Interviewer: What surface of the target does the binder cover?

Designer: It covers an arginine-rich stretch of strands and loops, with a few exposed hydrophobic side chains, on a right-handed beta helix domain-containing protein from Actinomycetes. All structures and binding outcomes here are computed, not measured.

Interviewer: The target's sequence is MTVRTGSFAGGSIQVVQGGSARVIRSEITHDILFDENNGAISASRNEIGGNLQAFQNTGGVSISRNVIDGNLQCKENVPAPTGGGNIVQGEKEDQCENL

The starting antibody Fv is VH: QVQLVQSGAEVKKPGASVKVSCKASGYGSIIKFASWVRQAPGQGLEWMGVINLEGNAEYAQKLQGRVTMTTDTSTSTAYMELRSLRSDDTAVYYCARDTWKGLDVWGQGTTVTVSS VL: DIQMTQSPSSLSASVGDRVTITCRASEDIYQYLSWYQQKPGKAPKLLIYAADKLHTGVPSRFSGSGSGTDFTLTISSLQPEDFATYYCQQGYDEYTFGQGTKLEIK

Modelled complex:
């Protein structure tokens, strides 16, 4: 499943039990959730009002240079997420503690 | 409202290094990402790299190994150091606030001249 | 690297004219295209982001359009203060700029 790219106002992005997704240079008012996806997942250079969450993804996850007002939460992704340079107001958690 | 004020002009010899500063001031002056862009005389714009407020940097592939970017959060200042200067590094060097929209606030520029 | 090619390299126009400047990317950059204005001796200023969105404080006579590889900046009624060089810039990957378009007022 391909998730739309671009700016979102007043919403969240959820990619669940899908394929690939790429979210770049967008303003997301609430959360981004990537859950149980089997394709390549990336989020880069976004401004996220809530959390960025990546759970149980198996196609690779890259999370780079986002501004996250909530938490960056990454659990049970195989392989472990890559990236870096994120600015997180809350916590960088679990697999993403160093991104 | 946000202003980026850069250090003054520099004249350097080939082989030297230069370090340019970029201080953010004004209302709402926290800069999360700063990019550096240079412009040789009569030429267009060349992106050099980006640094976040935690000191994580990414550099243009062409400059990898010669450039180092740092930050000092206590003074709201970003720095760009270019080493092993050559005459073709003569340019105006700009810092800019880098957001999801692009480079939306620019410093006034710092002229660096590399000559023997 | 994604190469950005602008057309024309320069043009002259009169106050009140409608002016268009084009920018072509060497590969698909979707909507991740910004336009900047630079006057001699000054830093660039952001005009347009995300291909068609006007930056705060920019006059409404400026507009942008396009997606994918082909983009256009339009000035609907040219003013004397619009004499400048205009640059496009892709933000999809490692930033690259067009070579610039110099706009001269007749």
């Amino acid at each position: 499943m391909t998730v739309r790219t671009g700016s979102f106002a007043g919403g969240s992005i959820q990619v669940v039990q899908g394929g690939s997704a790429r979210v770049i240079r967008s303003e997301i008012t609430h959360d981004i959730l990537f859950d149980e996806n089997n394709g390549a997942i990336s989020a880069s250079r976004n401004e996220i009002g809530g959390n960025l969450q990546a759970f149980q993804n198996t196609g690779g996850v890259s999370i780079s240079r986002n501004v996250i007002d909530g938490n960056l939460q990454c659990k049970e992704n195989v392989p472990a997420p890559t990236g870096g340079g994120n600015i997180v107001q809350g916590e960088k958690e679990d697999q993403c503690e160093n991104l | 409202q946000v202003q980026l004020v850069q250090s003054g002009a520099e004249v350097k010899k080939p082989g030297a290094s230069v370090k340019v500063s970029c201080k953010a001031s004004g209302y709402g002056s926290i800069i999360k990402f700063a990019s550096w862009v240079r412009q040789a005389p009569g030429q267009g714009l060349e992106w050099m790299g980006v640094i976040n407020l935690e000191g994580n940097a990414e550099y243009a592939q062409k400059l990898q190994g010669r450039v180092t970017m740092t930050t000092d959060t206590s003074t709201s200042t970003a720095y760009m150091e270019l080493r092993s200067l050559r005459s073709d590094d003569t340019a105006v060097y700009y810092c800019a606030r880098d957001t999801w929209k692009g480079l939306d606030v620019w410093g006034q520029g710092t002229t660096v001249t590399v000559s023997s | 690297d994604i190469q950005m090619t602008q057309s024309p390299s320069s043009l002259s126009a009169s106050v009140g004219d409608r002016v268009t400047i084009t920018c072509r990317a060497s590969e698909d950059i979707y909507q991740y295209l910004s336009w900047y204005q630079q006057k001699p001796g000054k830093a660039p200023k952001l005009l347009i982001y995300a291909a068609d969105k006007l930056h705060t404080g920019v006059p409404s006579r400026f507009s942008g359009s396009g997606s994918g590889t082909d983009f256009t900046l339009t000035i609907s009624s040219l003013q004397p203060e619009d004499f400048a060089t205009y640059y496009c810039q892709q933000g999809y990957d490692e930033y690259t700029f067009g070579q610039g378009t110099k706009l001269e007022i007749k």

Numbering is sequential along each chain. Binder residues are labelled heavy or light, and the rest are the target's. Each mutant builds on the best design so far, the incumbent. How does heavy L53->R rank against the start?

Designer: Far below it in predicted binding. The leucine, in CDR-H2, rests on I87, while the mutant has no reliable pose. A positive charge probably suits neither that hydrophobic partner nor this basic surface.

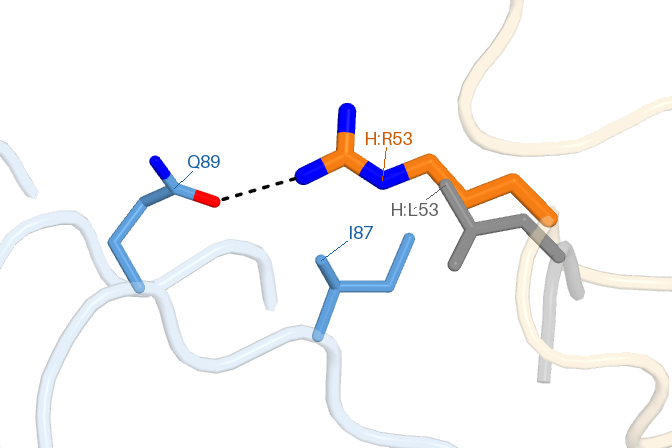
Heavy L53->R near target I87 and Q89, with the old side chain gray, the new one orange and target residues blue. The close-ups each come from a single predicted structure, whose polar contacts are dashed; the description keeps to bonds found in a majority of the models.

Interviewer: Should I be worried or hopeful about heavy E54->L, W100->H and G102->D with light Y92->E?

Designer: Worried, as predicted binding falls sharply. In the incumbent, heavy E54 pairs with K92, heavy W100 lies across R25 to E27, heavy G102 grazes R25, and light Y92 touches R22 and I24. With four mutations and no dependable pose, I can't assign blame.

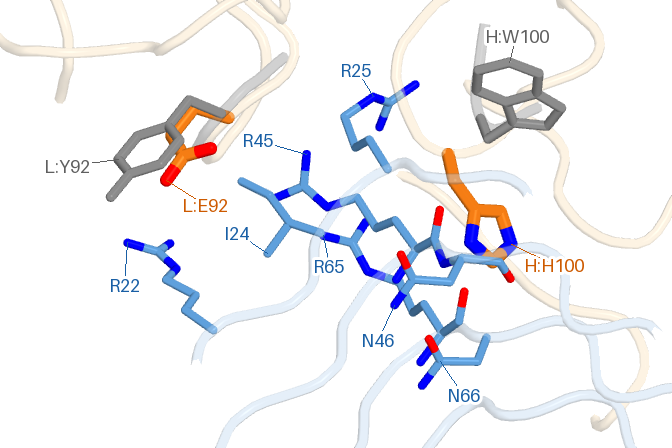
Heavy W100->H and light Y92->E, laid onto the earlier pose, near target R22, I24 and R25.

Interviewer: How does heavy L53->F with light G91->A fare?

Designer: Better in the model, so it becomes the incumbent. The phenylalanine keeps the hydrophobic contact with I87. In CDR-L3, the glycine only brushes R25, whereas alanine packs against it and makes a backbone hydrogen bond. Heavy K32 also takes up an I87 contact as heavy E54 loses one. Either mutation could be helping.

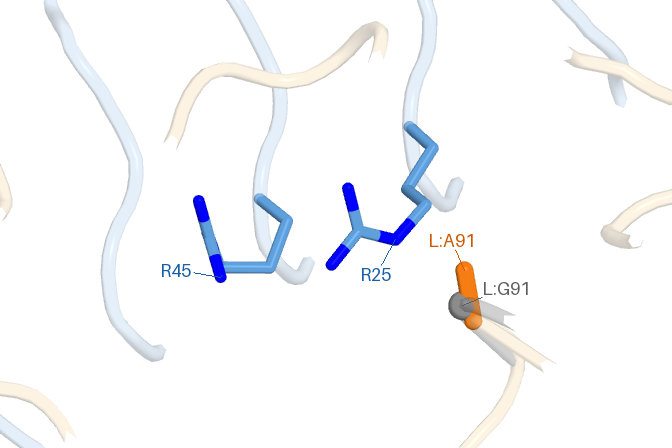
Light G91->A near target R25 and R45.

Interviewer: How would heavy F33->L and V50->T change engagement?

Designer: They are predicted to weaken it greatly, leaving no trustworthy pose. Heavy F33, in CDR-H1, spans R65, V67 and I87, and heavy V50 also leans on R65. A smaller side chain and a more polar one may cover that patch poorly.

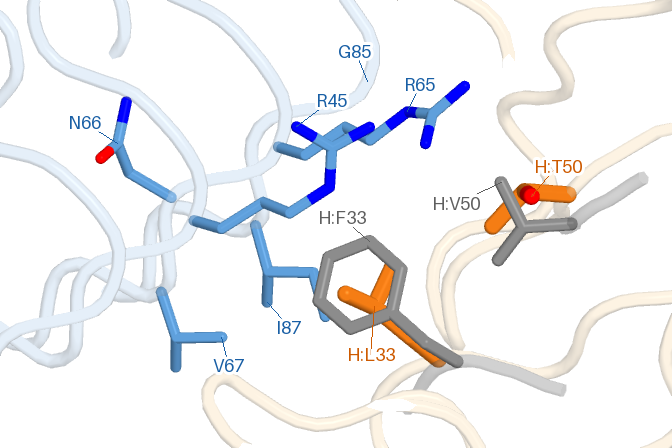
Heavy F33->L and V50->T near target R65, V67 and I87.

Interviewer: What would heavy W100->H alone do to the interaction?

Designer: The model says it would strengthen it, and we keep it. This CDR-H3 residue still packs against R25, E27 and E47 and keeps its backbone bond to R25. Histidine gives up touching S7 but hydrogen-bonds to both glutamates, which plausibly explains the gain in this setting.

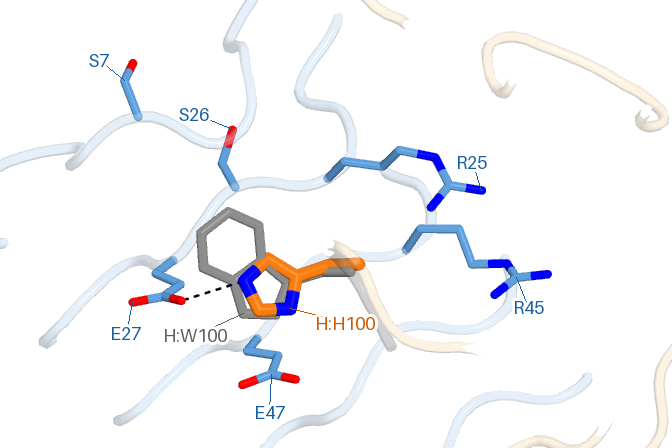
Heavy W100->H near target R25, E27 and E47.

Interviewer: Does heavy A34->V and H100->F with light Q31->Y and Y32->H bind more tightly than the incumbent?

Designer: No, predicted binding is much weaker. The phenylalanine keeps the packing but loses the hydrogen bonds. In CDR-L1, light H32 retains only an I24 contact, where tyrosine also meets T5 and R25, and light Y31 leaves T5 for the M1 backbone. Heavy position 34 has no steady contact either way. The losses may add up.

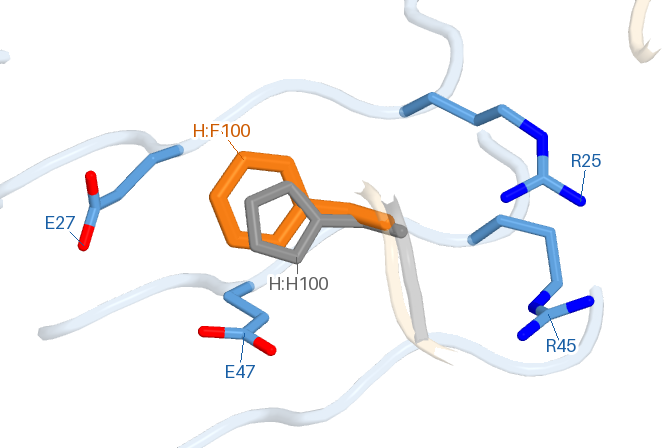
Heavy H100->F near target R25, E27 and E47.

Interviewer: Where does light A91->G rank?

Designer: Below the incumbent, by prediction. Glycine keeps the backbone bond to R25 but loses the packing, and light Y32 stops packing on T5. That suggests the methyl group is useful while it rests against R25.

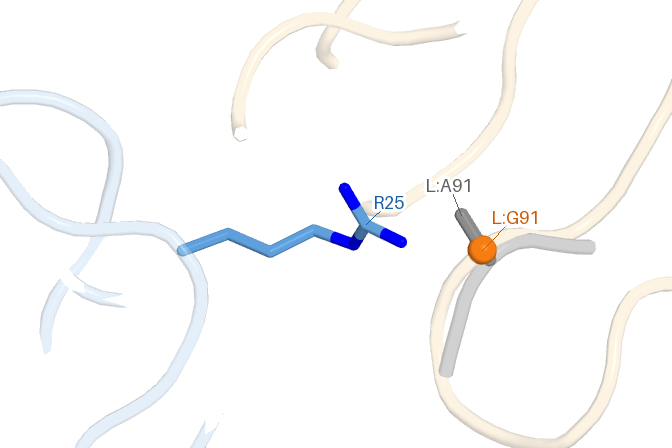
Light A91->G beside target R25.

Interviewer: Is heavy K32->W with G102->S cause for worry or hope?

Designer: Worry, since binding is predicted to worsen greatly and no convincing pose emerges. The lysine lies along V67 and I87, and the glycine just reaches R25. Both replacements add bulk, so crowding is possible, but untested for either alone.

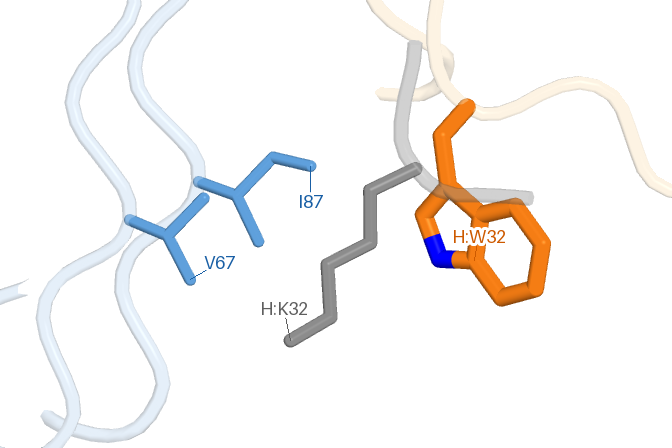
Heavy K32->W near target V67 and I87.

Interviewer: Briefly, how do heavy N52->Y, F53->I and A57->Q fare together?

Designer: Far worse in the prediction, with no settled pose. Heavy N52 hydrogen-bonds to the G85 backbone and joins heavy F53 on I87, while heavy A57 skims R65. Tyrosine may be too long to make the asparagine's bond, though any of the three could be responsible.

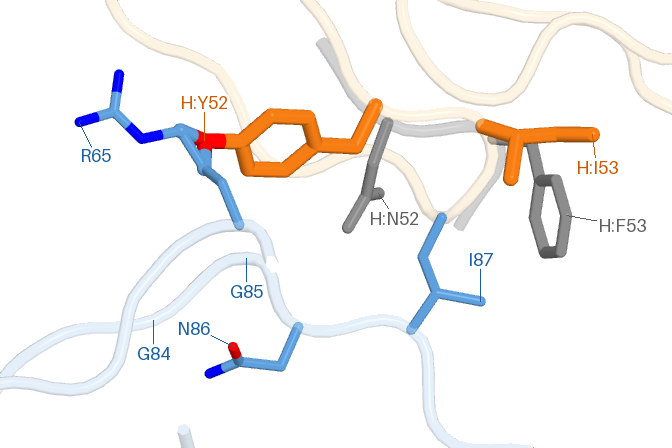
Heavy N52->Y and F53->I near target G85, N86 and I87.

Interviewer: How would heavy N56->D affect engagement?

Designer: It leaves predicted engagement about the same, so the incumbent stays. Both side chains sit against G85. The aspartate loses the hydrogen bond to R65 and forms no salt bridge in its place, so that bond seems dispensable.

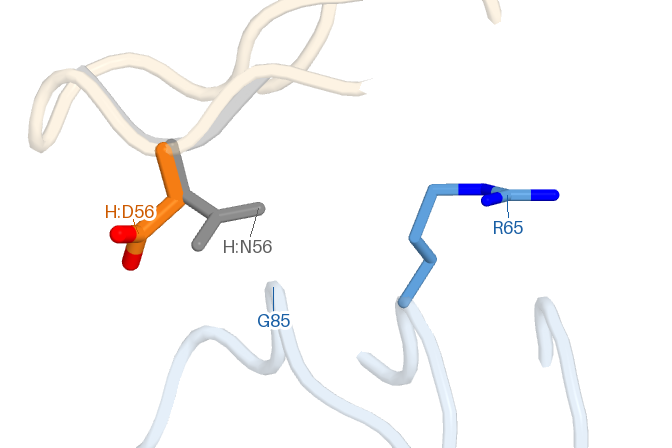
Heavy N56->D near target R65 and G85.

Interviewer: How would heavy E58->D and K101->S with light Y32->I change the interaction?

Designer: They are expected to weaken it severely, and the pose becomes uncertain. Heavy E58 forms a salt bridge with R65 that a shorter aspartate might miss. Light Y32 contacts T5, I24 and R25, while heavy K101 hardly meets R25 and E27. Their effects can't be separated.

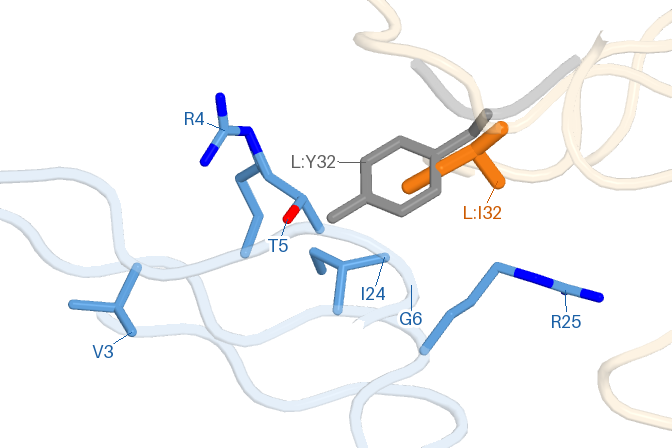
Light Y32->I near target T5, I24 and R25.

Interviewer: Do light Y30->D, Q31->H and A91->G give tighter binding?

Designer: No, modelled binding is weaker. The histidine keeps glutamine's T5 contact and adds hydrogen bonds to R4 and the T5 backbone. But light position 30 trades packing on V3 for a glancing touch of R4, and light Y92 leaves I24. The glycine again loses the R25 packing, a change already unfavorable alone.

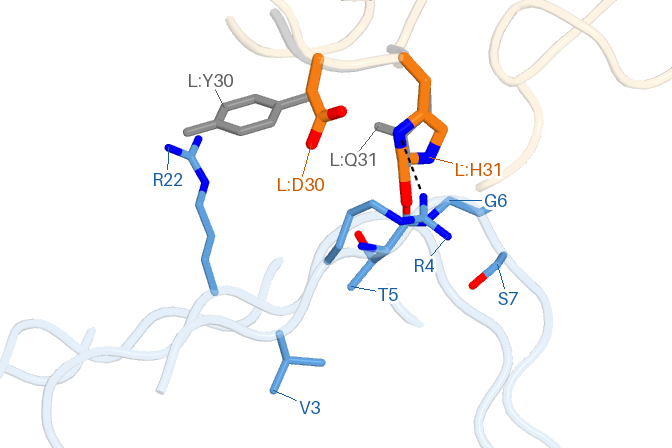
Light Q31->H and Y30->D near target V3, R4 and T5.

Interviewer: How should heavy N56->D with light I29->K, Q31->H and Y32->A be ranked?

Designer: Above the incumbent in predicted binding, so all four carry forward. Light H31 moves from T5 to hydrogen-bond with R4. Light A32 gives up the tyrosine's hold on I24 and R25 but keeps T5, and light A91 no longer packs against R25. Light position 29 has no steady contact before or after, and heavy D56 again just touches G85. These contacts don't clearly explain the gain, though CDR-L1 may sit better without the bulky ring.

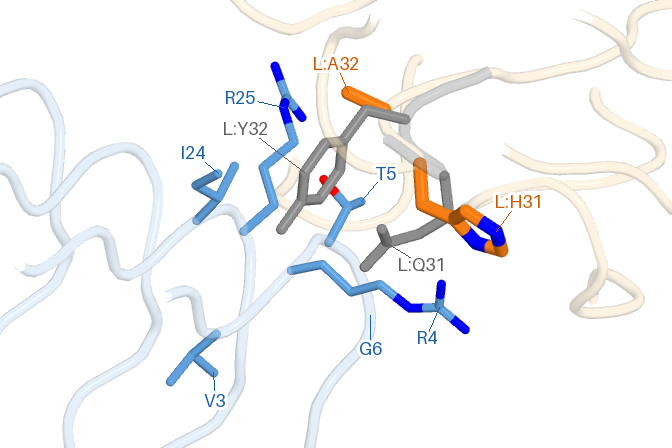
Light Y32->A and Q31->H near target R4, T5, I24 and R25.

Interviewer: Should heavy F33->Y worry me or encourage me?

Designer: It should worry you, because predicted binding worsens. The tyrosine hydrogen-bonds to the backbones of R65 and G85 but loses V67. Heavy F53 also leaves I87, and heavy D98 loses its backbone bond to R45. Accommodating the hydroxyl seems to cost more than its bonds return.

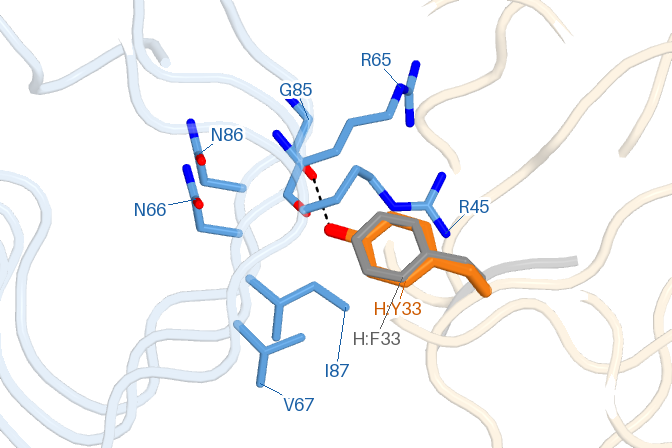
Heavy F33->Y near target R65, V67, G85 and I87.

Interviewer: How does heavy H100->W with light Y30->D and A91->G fare?

Designer: Better by prediction, and it takes over as incumbent. Light D30 gives up the tyrosine's contacts with T2 and T5 but forms salt bridges with R4 and R22, and light D28 gains one with R4. Tryptophan trades histidine's E27 hydrogen bond for S26 packing and a backbone bond to R25. Light G91 keeps its own R25 bond, and since the alanine no longer packs there, removing it may cost little. The charge pairing is a plausible reason, but isn't isolated. Both light mutations appear in an earlier, weaker mutant, so their surroundings seem to matter.

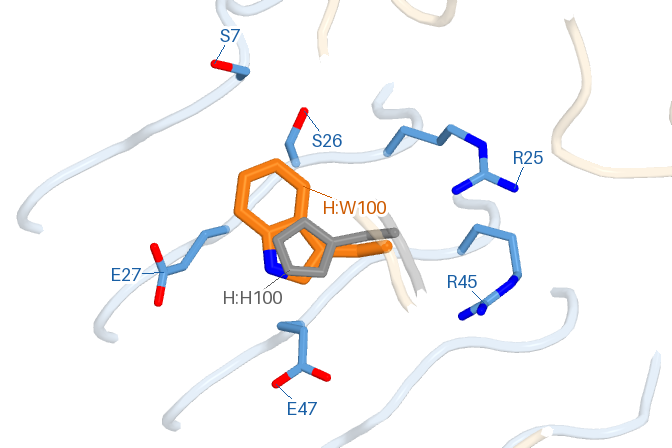
Heavy H100->W near target R25, S26, E27 and E47.

Interviewer: How would heavy T99->E with light Y92->I change engagement?

Designer: It weakens in the model. The glutamate keeps threonine's backbone bond to R25, loses the one to R45, and comes close to E47, which probably repels it. The isoleucine loses the tyrosine's contacts with I24 and S44, and light D28 parts from R4. Either mutation could account for the drop.

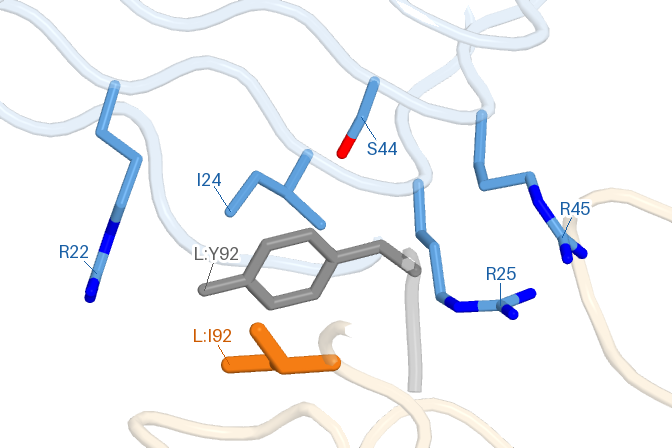
Light Y92->I near target I24 and S44.

Interviewer: Which design is best overall?

Designer: The incumbent, which carries heavy L53->F and N56->D with light I29->K, Y30->D, Q31->H and Y32->A. It has a confidently modelled interface and is predicted to bind far better than the start.

Its sequence is VH: QVQLVQSGAEVKKPGASVKVSCKASGYGSIIKFASWVRQAPGQGLEWMGVINFEGDAEYAQKLQGRVTMTTDTSTSTAYMELRSLRSDDTAVYYCARDTWKGLDVWGQGTTVTVSS VL: DIQMTQSPSSLSASVGDRVTITCRASEDKDHALSWYQQKPGKAPKLLIYAADKLHTGVPSRFSGSGSGTDFTLTISSLQPEDFATYYCQQGYDEYTFGQGTKLEIK

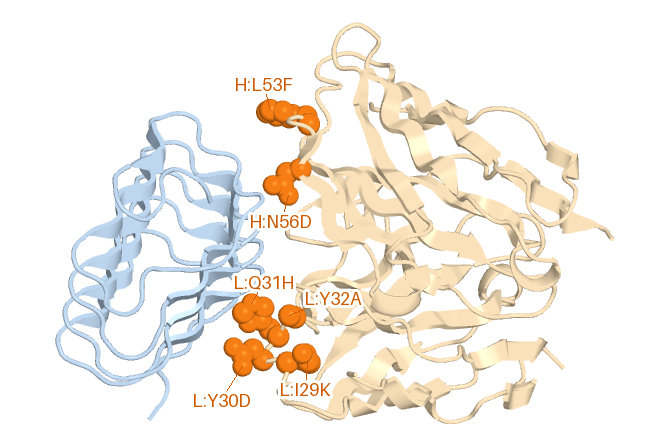
The final complex, with the target pale blue, the binder pale orange and side chains that differ from the start as orange spheres.

Interviewer: So what does this target want from a binder?

Designer: The predictions favor hydrophobic cover over V67 and I87, from heavy F33, heavy F53 and the carbon chain of heavy K32, with heavy N52 bonding to the G85 backbone. They favor acids facing the arginines: heavy E58 at R65, heavy D98 at R45, and light D28 and D30 at R4 and R22.

In the middle, R25 takes backbone hydrogen bonds from heavy positions 99 and 100 and light position 91. Heavy position 100 suits histidine or tryptophan, and light position 91 alanine or glycine, depending on their neighbors. Around I24, the best design has light H31, a small light A32 and an aromatic light Y92.

The predictions argue against arginine at heavy position 53 and tyrosine at heavy position 33. Less certainly, because those mutations come in groups, they discourage an acid beside E47, extra bulk at heavy positions 32 and 52, and loss of the ring at light position 92.